The surface covered by this binder was largely helical, a stretch of hydrophobic side chains bordered by charged ones, with a loop at one end. It belonged to the 50S ribosomal protein L29 of Thermogemmatispora. The binder, a 75-residue miniprotein, laid its third helix along this surface, with support from the other two. All structures and binding effects described here came from computation rather than measurement.

Target sequence: MYESEIARLRKRLEDEYEAARRGLTGLAAGAAQHRFITARIRNMERCHKRLAQLVGEERATAIALEVWRAR

Starting binder sequence: NPLIDEMDEVAAKLEEAIKTIPESEKPFYEQVFNVLKKFINEAKAAPKVTGMQQVQLVSIGMQARKLIEDAEANQ

Here is the predicted structure of the unmutated complex.
Amino acid sequence: MYESEIARLRKRLEDEYEAARRGLTGLAAGAAQHRFITARIRNMERCHKRLAQLVGEERATAIALEVWRAR
Amino acid sequence: NPLIDEMDEVAAKLEEAIKTIPESEKPFYEQVFNVLKKFINEAKAAPKVTGMQQVQLVSIGMQARKLIEDAEANQ
């Protein structure tokens, strides 16, 4: 159960990476673009905070770096 | 911290990509560039780069990487 929550949150980080790739391609100019940029950052921060509560700061950070480097 | 070096490289590539894209797109690319530079500078100024700072860098770095890819695909 604890580990399935970690897997779910890791998947969430991967999905945020894909959302950034897809969303940037289709955005109209202006304020929608700014909101998109900010939303991606906030979503990643929220996911990181939850992961850190479950596995600690070091491991949560390592997961985010793994996602970054896998892409 | 090697992530900072990686993000410095991304910032340099994005800055070059901005020179090659249409004027109508430059404001969006520049927003991403400015946020990336802000996070890099905050991380460099910190005595220890926090996990949250690394996550912030990853988030904006992903956005910058996509923009670089888009700019290169149009050349």
């Amino acid at each position: 159960m604890y580990e399935s929550e970690i897997a779910r949150l890791r998947k969430r980080l991967e999905d945020e990476y894909e959302a950034a790739r897809r969303g940037l391609t289709g955005l109209a100019a202006g304020a929608a673009q700014h909101r998109f940029i900010t939303a991606r950052i906030r979503n990643m921060e929220r996911c990181h905070k939850r992961l850190a509560q479950l596995v600690g700061e070091e491991r949560a950070t390592a997961i985010a770096l793994e996602v970054w480097r896998a892409r | 911290n090697p992530l900072i070096d990686e993000m410095d490289e991304v910032a340099a590539k994005l800055e070059e990509a901005i020179k090659t894209i249409p004027e109508s797109e430059k404001p969006f690319y520049e927003q991403v560039f400015n946020v990336l530079k802000k996070f890099i500078n905050e991380a460099k100024a910190a005595p220890k780069v926090t996990g949250m700072q690394q996550v912030q860098l990853v988030s904006i770095g992903m956005q910058a990487r996509k923009l670089i890819e888009d700019a290169e695909a149009n050349q």

Each variant was made from, and compared with, the working design, meaning the best binder up to that point.

The first variant carried Lys66Val in helix 3, where the lysine had rested against target Arg21 and Leu24 and hydrogen-bonded to Thr25. Introducing the mutation was predicted to raise binding. Valine gave up the hydrogen bond but kept both packing partners and added target Ala20, suggesting that a compact hydrophobic group suited this patch. The variant became the working design.

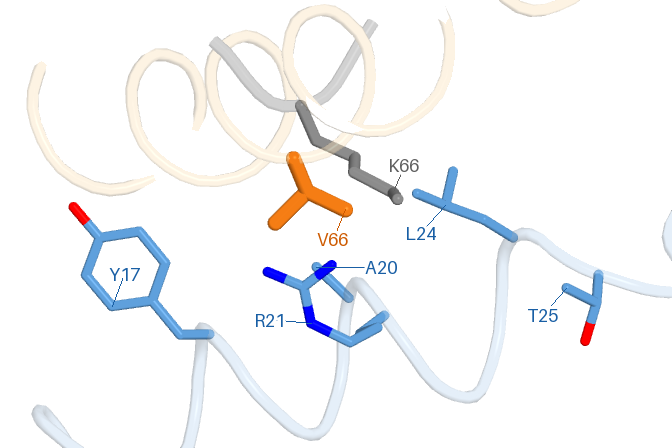
Lys66Val beside target Ala20, Arg21, Leu24 and Thr25, with the old side chain gray, the new one orange and target residues blue. Throughout, dashed lines are the polar contacts of just the one model drawn; only those that persist from model to model count as bonds in the text.

Val66Phe put an aromatic ring where that valine had met target Ala20, Arg21 and Leu24. Under this mutation, predicted affinity fell sharply. Phenylalanine touched target Tyr17 in place of Ala20, and binder Glu69 lost its salt bridge to target Arg21. The ring probably crowded its neighbors, so hydrophobicity alone seemed insufficient.

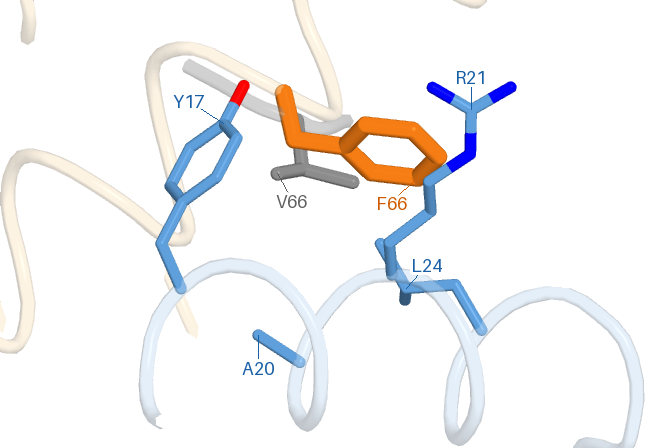
Val66Phe among target Tyr17, Ala20, Arg21 and Leu24.

Glu69Arg reversed the charge of the helix 3 residue that paired with target Arg21. The models suggested that it might render the binder far less potent than the working design. No reliable bound arrangement emerged, although repulsion between the two arginines offered a plausible explanation.

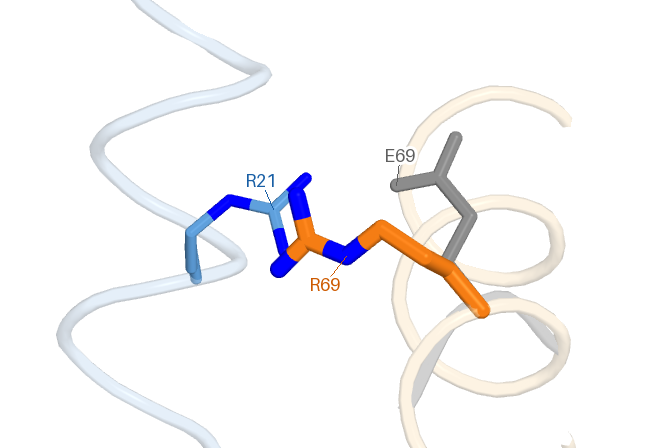
Glu69Arg near target Arg21, with the variant overlaid on the working design's pose.

Ser59Phe replaced a small helix 3 residue that had hydrogen-bonded to the backbone of target Arg40 and Ile41 and nestled against Ile41 and Met44. If tested, this variant was expected to come out far behind the working design. Phenylalanine kept only the Met44 contact. Its ring could not supply the hydroxyl's hydrogen bonds and was probably too large to sit so near the target's backbone.

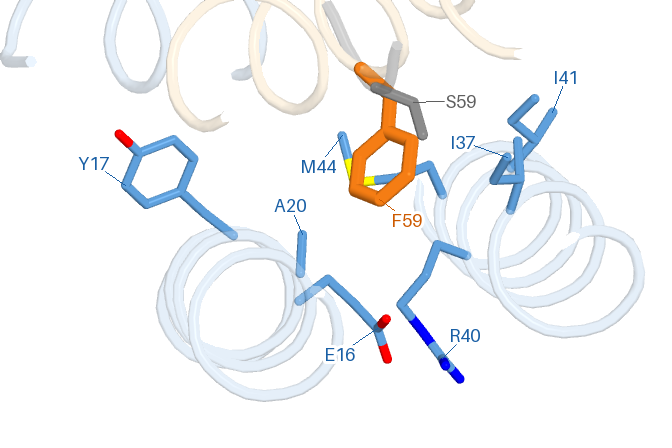
Ser59Phe with target Arg40, Ile41 and Met44.

Pro2Glu altered the start of helix 1, where proline had only grazed target Arg69. Introducing it was predicted to leave binding intact. Glutamate likewise just brushed the arginine, apparently too peripheral to profit from the opposite charge. The mutation was not carried forward.

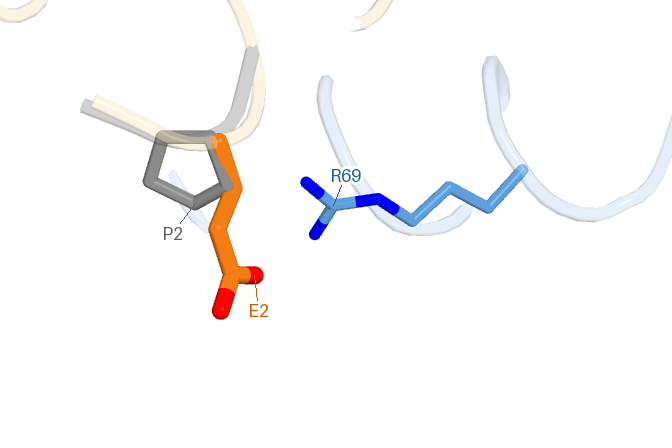
Pro2Glu near target Arg69.

Glu6Met changed a helix 1 residue that had made a hydrogen bond to target Trp68 and a salt bridge to target Arg69. With methionine there, computed affinity went down. The new side chain lay against target Leu65 and Trp68, and the binder shifted, pulling helix 2 off target Ile37. Nonpolar packing seemed an incomplete substitute for the polar pairings.

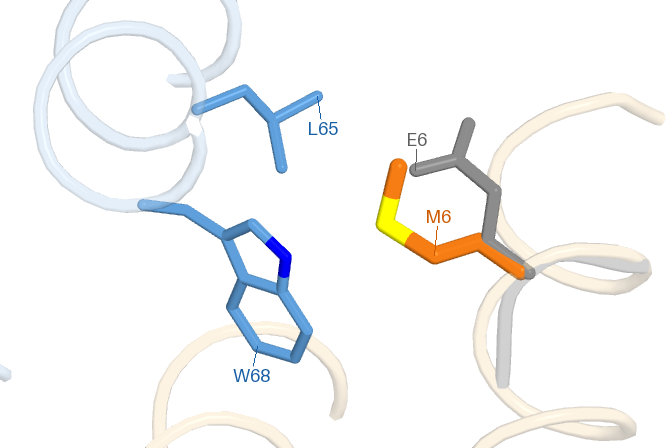
Glu6Met beside target Leu65 and Trp68, with the earlier binder overlaid on the new pose.

Gly51Lys and Met62Ile came together in helix 3. The glycine had skimmed target His48, Glu57 and Thr61, while the methionine had lain against target Glu16, Tyr17 and Trp68. In the predictions, the pair appeared to make the binder much less potent. The complex could not be modelled with confidence. Lysine may have lacked room, or branched isoleucine may have fitted less well than flexible methionine, but their effects could not be separated.

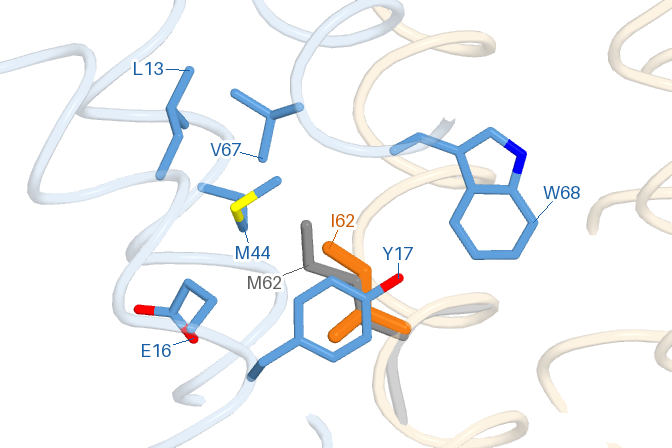
Met62Ile near target Glu16, Tyr17 and Trp68, with the variant overlaid on the working design's pose.

Val55Phe enlarged a helix 3 side chain seated against target Met44 and His48. In a test, it would be expected to trail the working design by a wide margin. The ring traded Met44 for target Glu45, and the binder moved, with its Phe28 and Val32 leaving target Ile37. The site probably had room for valine but little more.

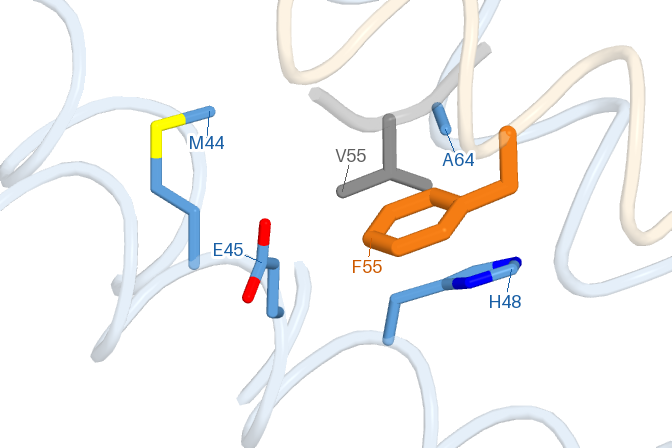
Val55Phe among target Met44, Glu45, His48 and Ala64.

Ser59His placed a polar ring where serine had bonded to the backbone of target Arg40 and Ile41. Introducing histidine was predicted to lower binding greatly. It touched target Met44 and Glu45, but the backbone hydrogen bonds vanished and the binder slid out of position. Taken with Ser59Phe, this suggested that size mattered here, even for a side chain capable of hydrogen bonding.

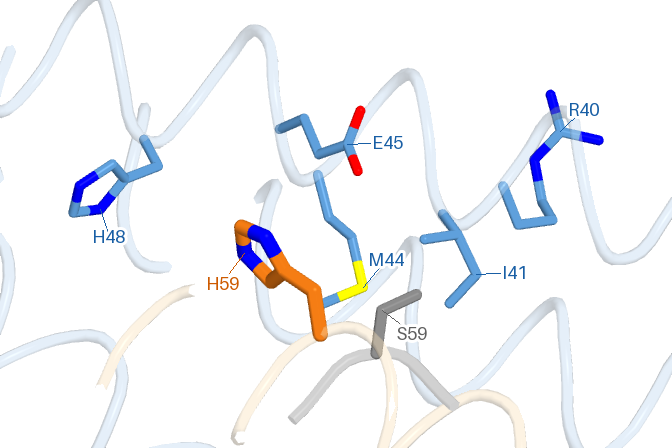
Ser59His with target Arg40, Ile41, Met44 and Glu45.

Glu69Trp exchanged the binder's salt-bridge partner for target Arg21 for a large aromatic residue. Under this mutation, modelled affinity dropped steeply. Tryptophan still leaned on Arg21, but the charge pairing was gone and the binder changed position. Since both arginine and tryptophan fared poorly here, the negative charge was probably what counted.

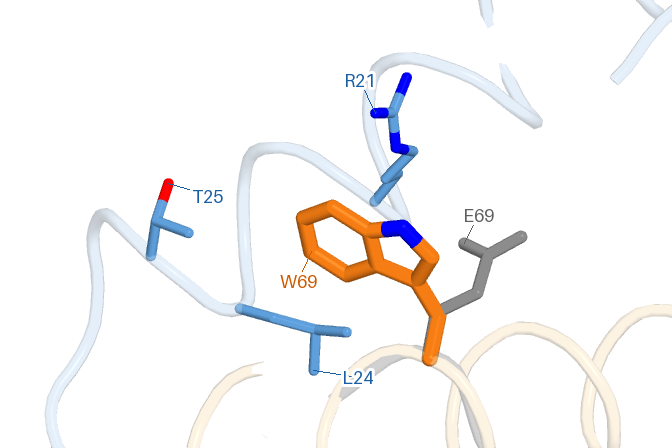
Glu69Trp near target Arg21, Leu24 and Thr25, with the earlier binder overlaid on the new pose.

Met52Phe and Gln63Ser were combined in helix 3. The methionine had spanned target Glu45, His48 and Lys49, and the glutamine had touched target Ile37 and Arg40 while hydrogen-bonding to the Ile37 backbone. The calculations indicated that the pair might leave the binder far less potent. Phenylalanine retained only Glu45, and serine scarcely reached target Ala20 and Arg40. Either loss of contact could have been responsible.

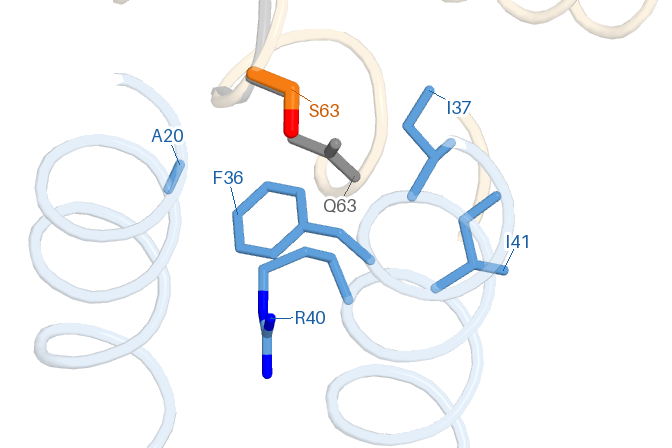
Gln63Ser among target Ala20, Ile37 and Arg40.

Met52Ser, on its own, shortened the side chain that had stretched across target Glu45, His48 and Lys49. If tested, it was expected to finish well behind the working design. Serine found no lasting contact, and the binder settled differently. Charged residues such as glutamate and lysine have nonpolar stems, and methionine probably had the reach to cover them where serine did not.

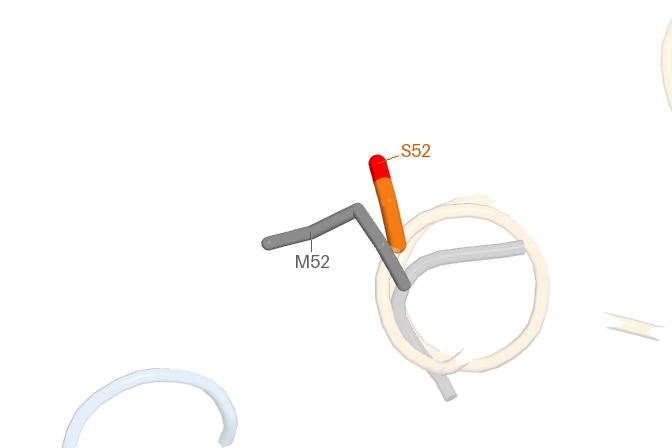
Met52Ser, with the earlier binder overlaid on the new pose.

Val58Lys and Arg65Pro both fell in helix 3. The valine had contacted target Met44 and Trp68. The arginine had lain along target Tyr17, Trp68 and Arg71, hydrogen-bonding to Tyr17 and the Trp68 backbone. Introducing the pair was predicted to weaken binding severely, and no dependable pose was found. Burying a charge is costly and proline disrupts helices, so either mutation could have done the damage.

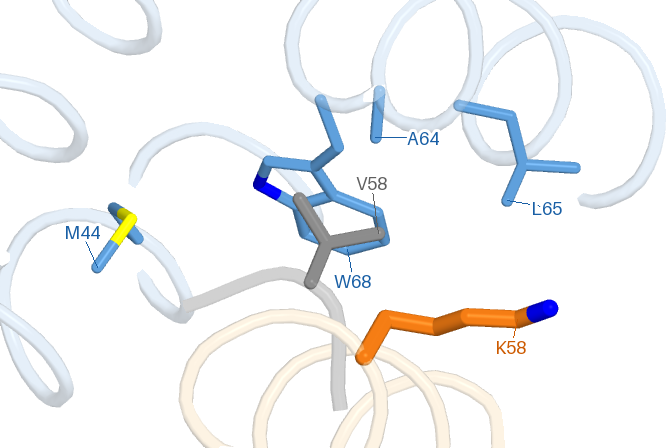
Val58Lys among target Met44, Ala64, Leu65 and Trp68.

Leu3Gln in helix 1 was paired with Phe28Ser in helix 2. The leucine had touched target Leu65, and the phenylalanine had sat against target Leu24, Leu27, Gln33 and Ile37. Under these mutations, predicted affinity went up. Glutamine kept the Leu65 contact, while serine met Ala28 and Ala29 in the target's loop and made a backbone hydrogen bond with Gln33. Binder Gln31 also gained a hydrogen bond to the backbone of target Gly30 and contact with Gln33. A closer fit to the loop was a plausible cause, though neither mutation was tried alone. Both joined Val66 in the working design.

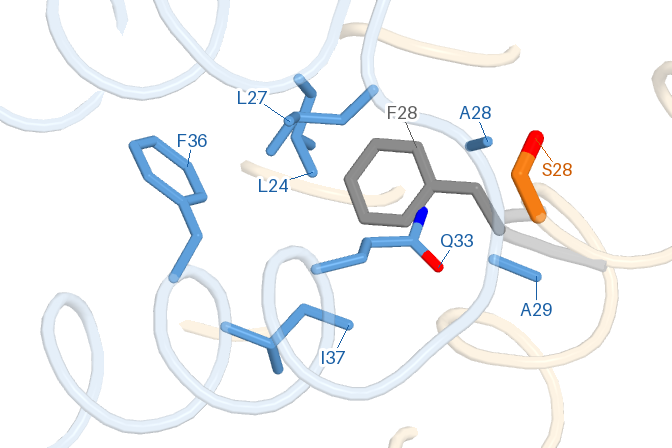
Phe28Ser with target Leu24, Leu27, Ala28, Ala29, Gln33 and Ile37.

Val10Glu and Asp70Glu changed a helix 1 contact with target Trp68 and a helix 3 contact with target Thr25, respectively. The models suggested that the binder might remain about equally potent. Binder Glu10 still lay against the tryptophan, perhaps through its nonpolar stem, while Glu70 made only glancing contact with the threonine. Neither mutation was kept.

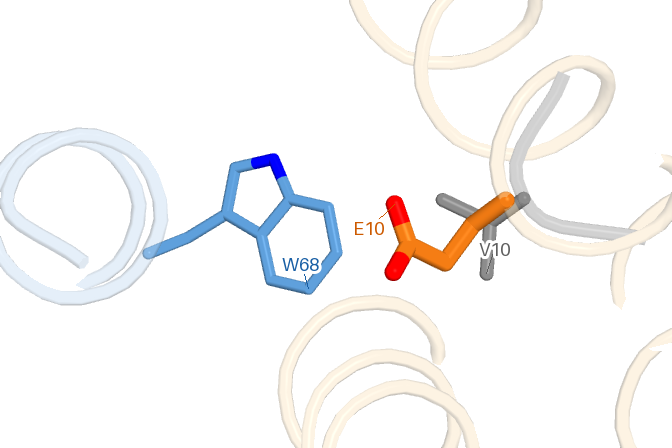
Val10Glu beside target Trp68.

Ser28Leu replaced the serine that adjoined target Ala28 and Ala29 and shared a backbone hydrogen bond with Gln33. If tested, it was expected to come out level with the working design. Leucine reached target Leu24, Thr25 and Gln33, while binder Gln31 lost its bond to target Gly30 and met Ile37. New hydrophobic packing apparently offset the lost loop contacts. The working design retained serine.

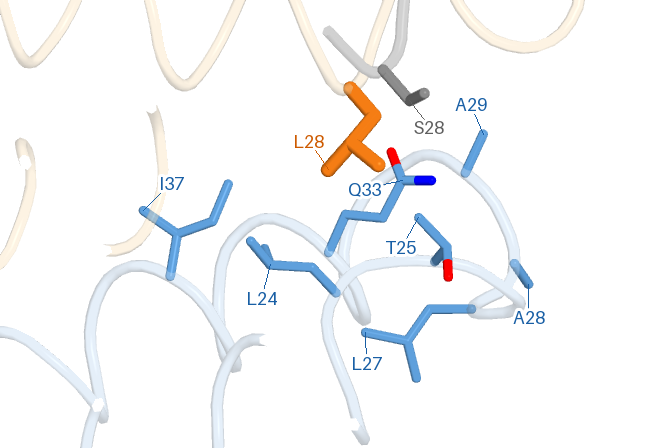
Ser28Leu among target Leu24, Thr25, Ala28, Ala29 and Gln33.

Ser28Thr added a methyl group to the same serine, next to target Ala28, Ala29 and Gln33. Introducing it was predicted to reduce binding sharply. Threonine made only faint contact with target Leu24, Ala29 and Gln33, and binder Gln31 again lost its bond to target Gly30. Branching close to the backbone may have spoiled serine's snug fit without providing leucine's reach.

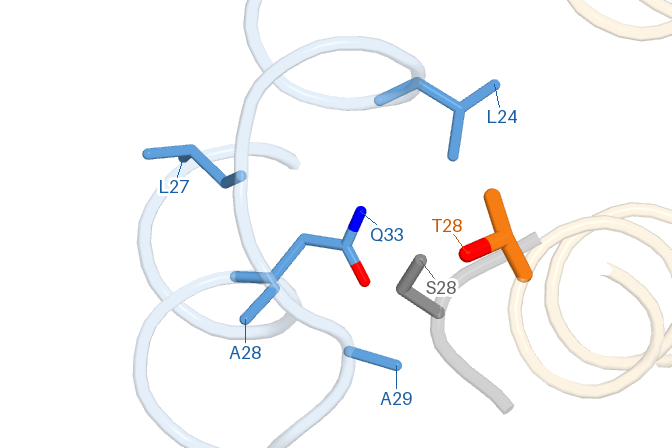
Ser28Thr near target Leu24, Ala28, Ala29 and Gln33.

Ser28Leu was then combined with Gln31Asn, also in helix 2. The serine had contacted target Ala28, Ala29 and Gln33, and the glutamine had hydrogen-bonded to target Gln33 and the Gly30 backbone. Under the pair, computed affinity fell a long way, and the binder could not be placed reliably. Because Ser28Leu alone had been neutral, the shorter amide at position 31 was the likely cause, at least alongside leucine.

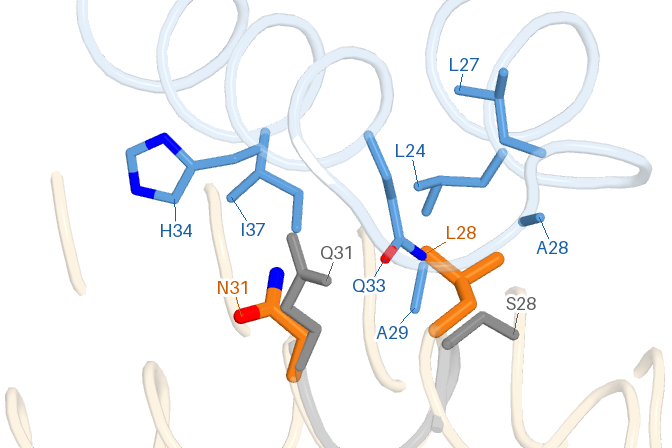
Ser28Leu and Gln31Asn near target Ala28, Ala29, Gln33 and Ile37, with the variant overlaid on the working design's pose.

The best design overall carried Leu3Gln, Phe28Ser and Lys66Val. It was predicted to bind far better than the starting binder, and its interface was modelled with confidence.

Final binder sequence: NPQIDEMDEVAAKLEEAIKTIPESEKPSYEQVFNVLKKFINEAKAAPKVTGMQQVQLVSIGMQARVLIEDAEANQ

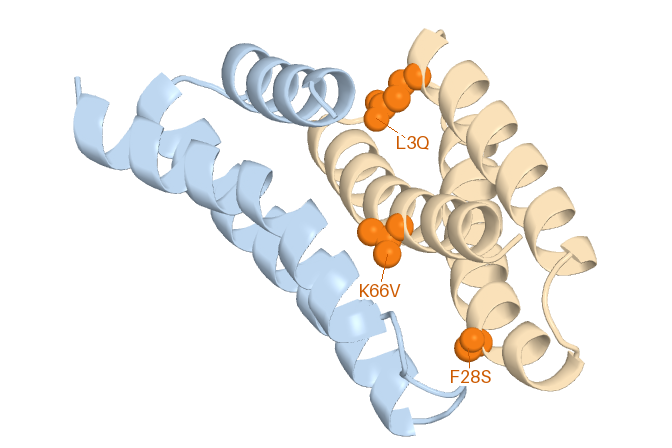
The final complex, with the target pale blue, the binder pale orange and the side chains from Leu3Gln, Phe28Ser and Lys66Val as orange spheres.

Against this target, the predictions favored a closely fitted third helix. That meant a long, flexible Met52 across target Glu45, His48 and Lys49, compact hydrophobic residues at binder positions 55 and 66, a small hydrogen-bonding Ser59 against the target's backbone, and an acidic Glu69 opposite target Arg21. Binder Val58, Met62, Gln63 and Arg65 also lined the interface, but were changed only in pairs, leaving their individual needs uncertain. On the supporting helices, the predictions favored Glu6 beside target Trp68, Gln31 near the target's loop, and serine or leucine at position 28, while binder positions 2, 10 and 70 tolerated glutamate. They argued against rings at binder positions 55, 59 and 66, shortening Met52, threonine at position 28, and giving up the negative charge at position 6 or 69.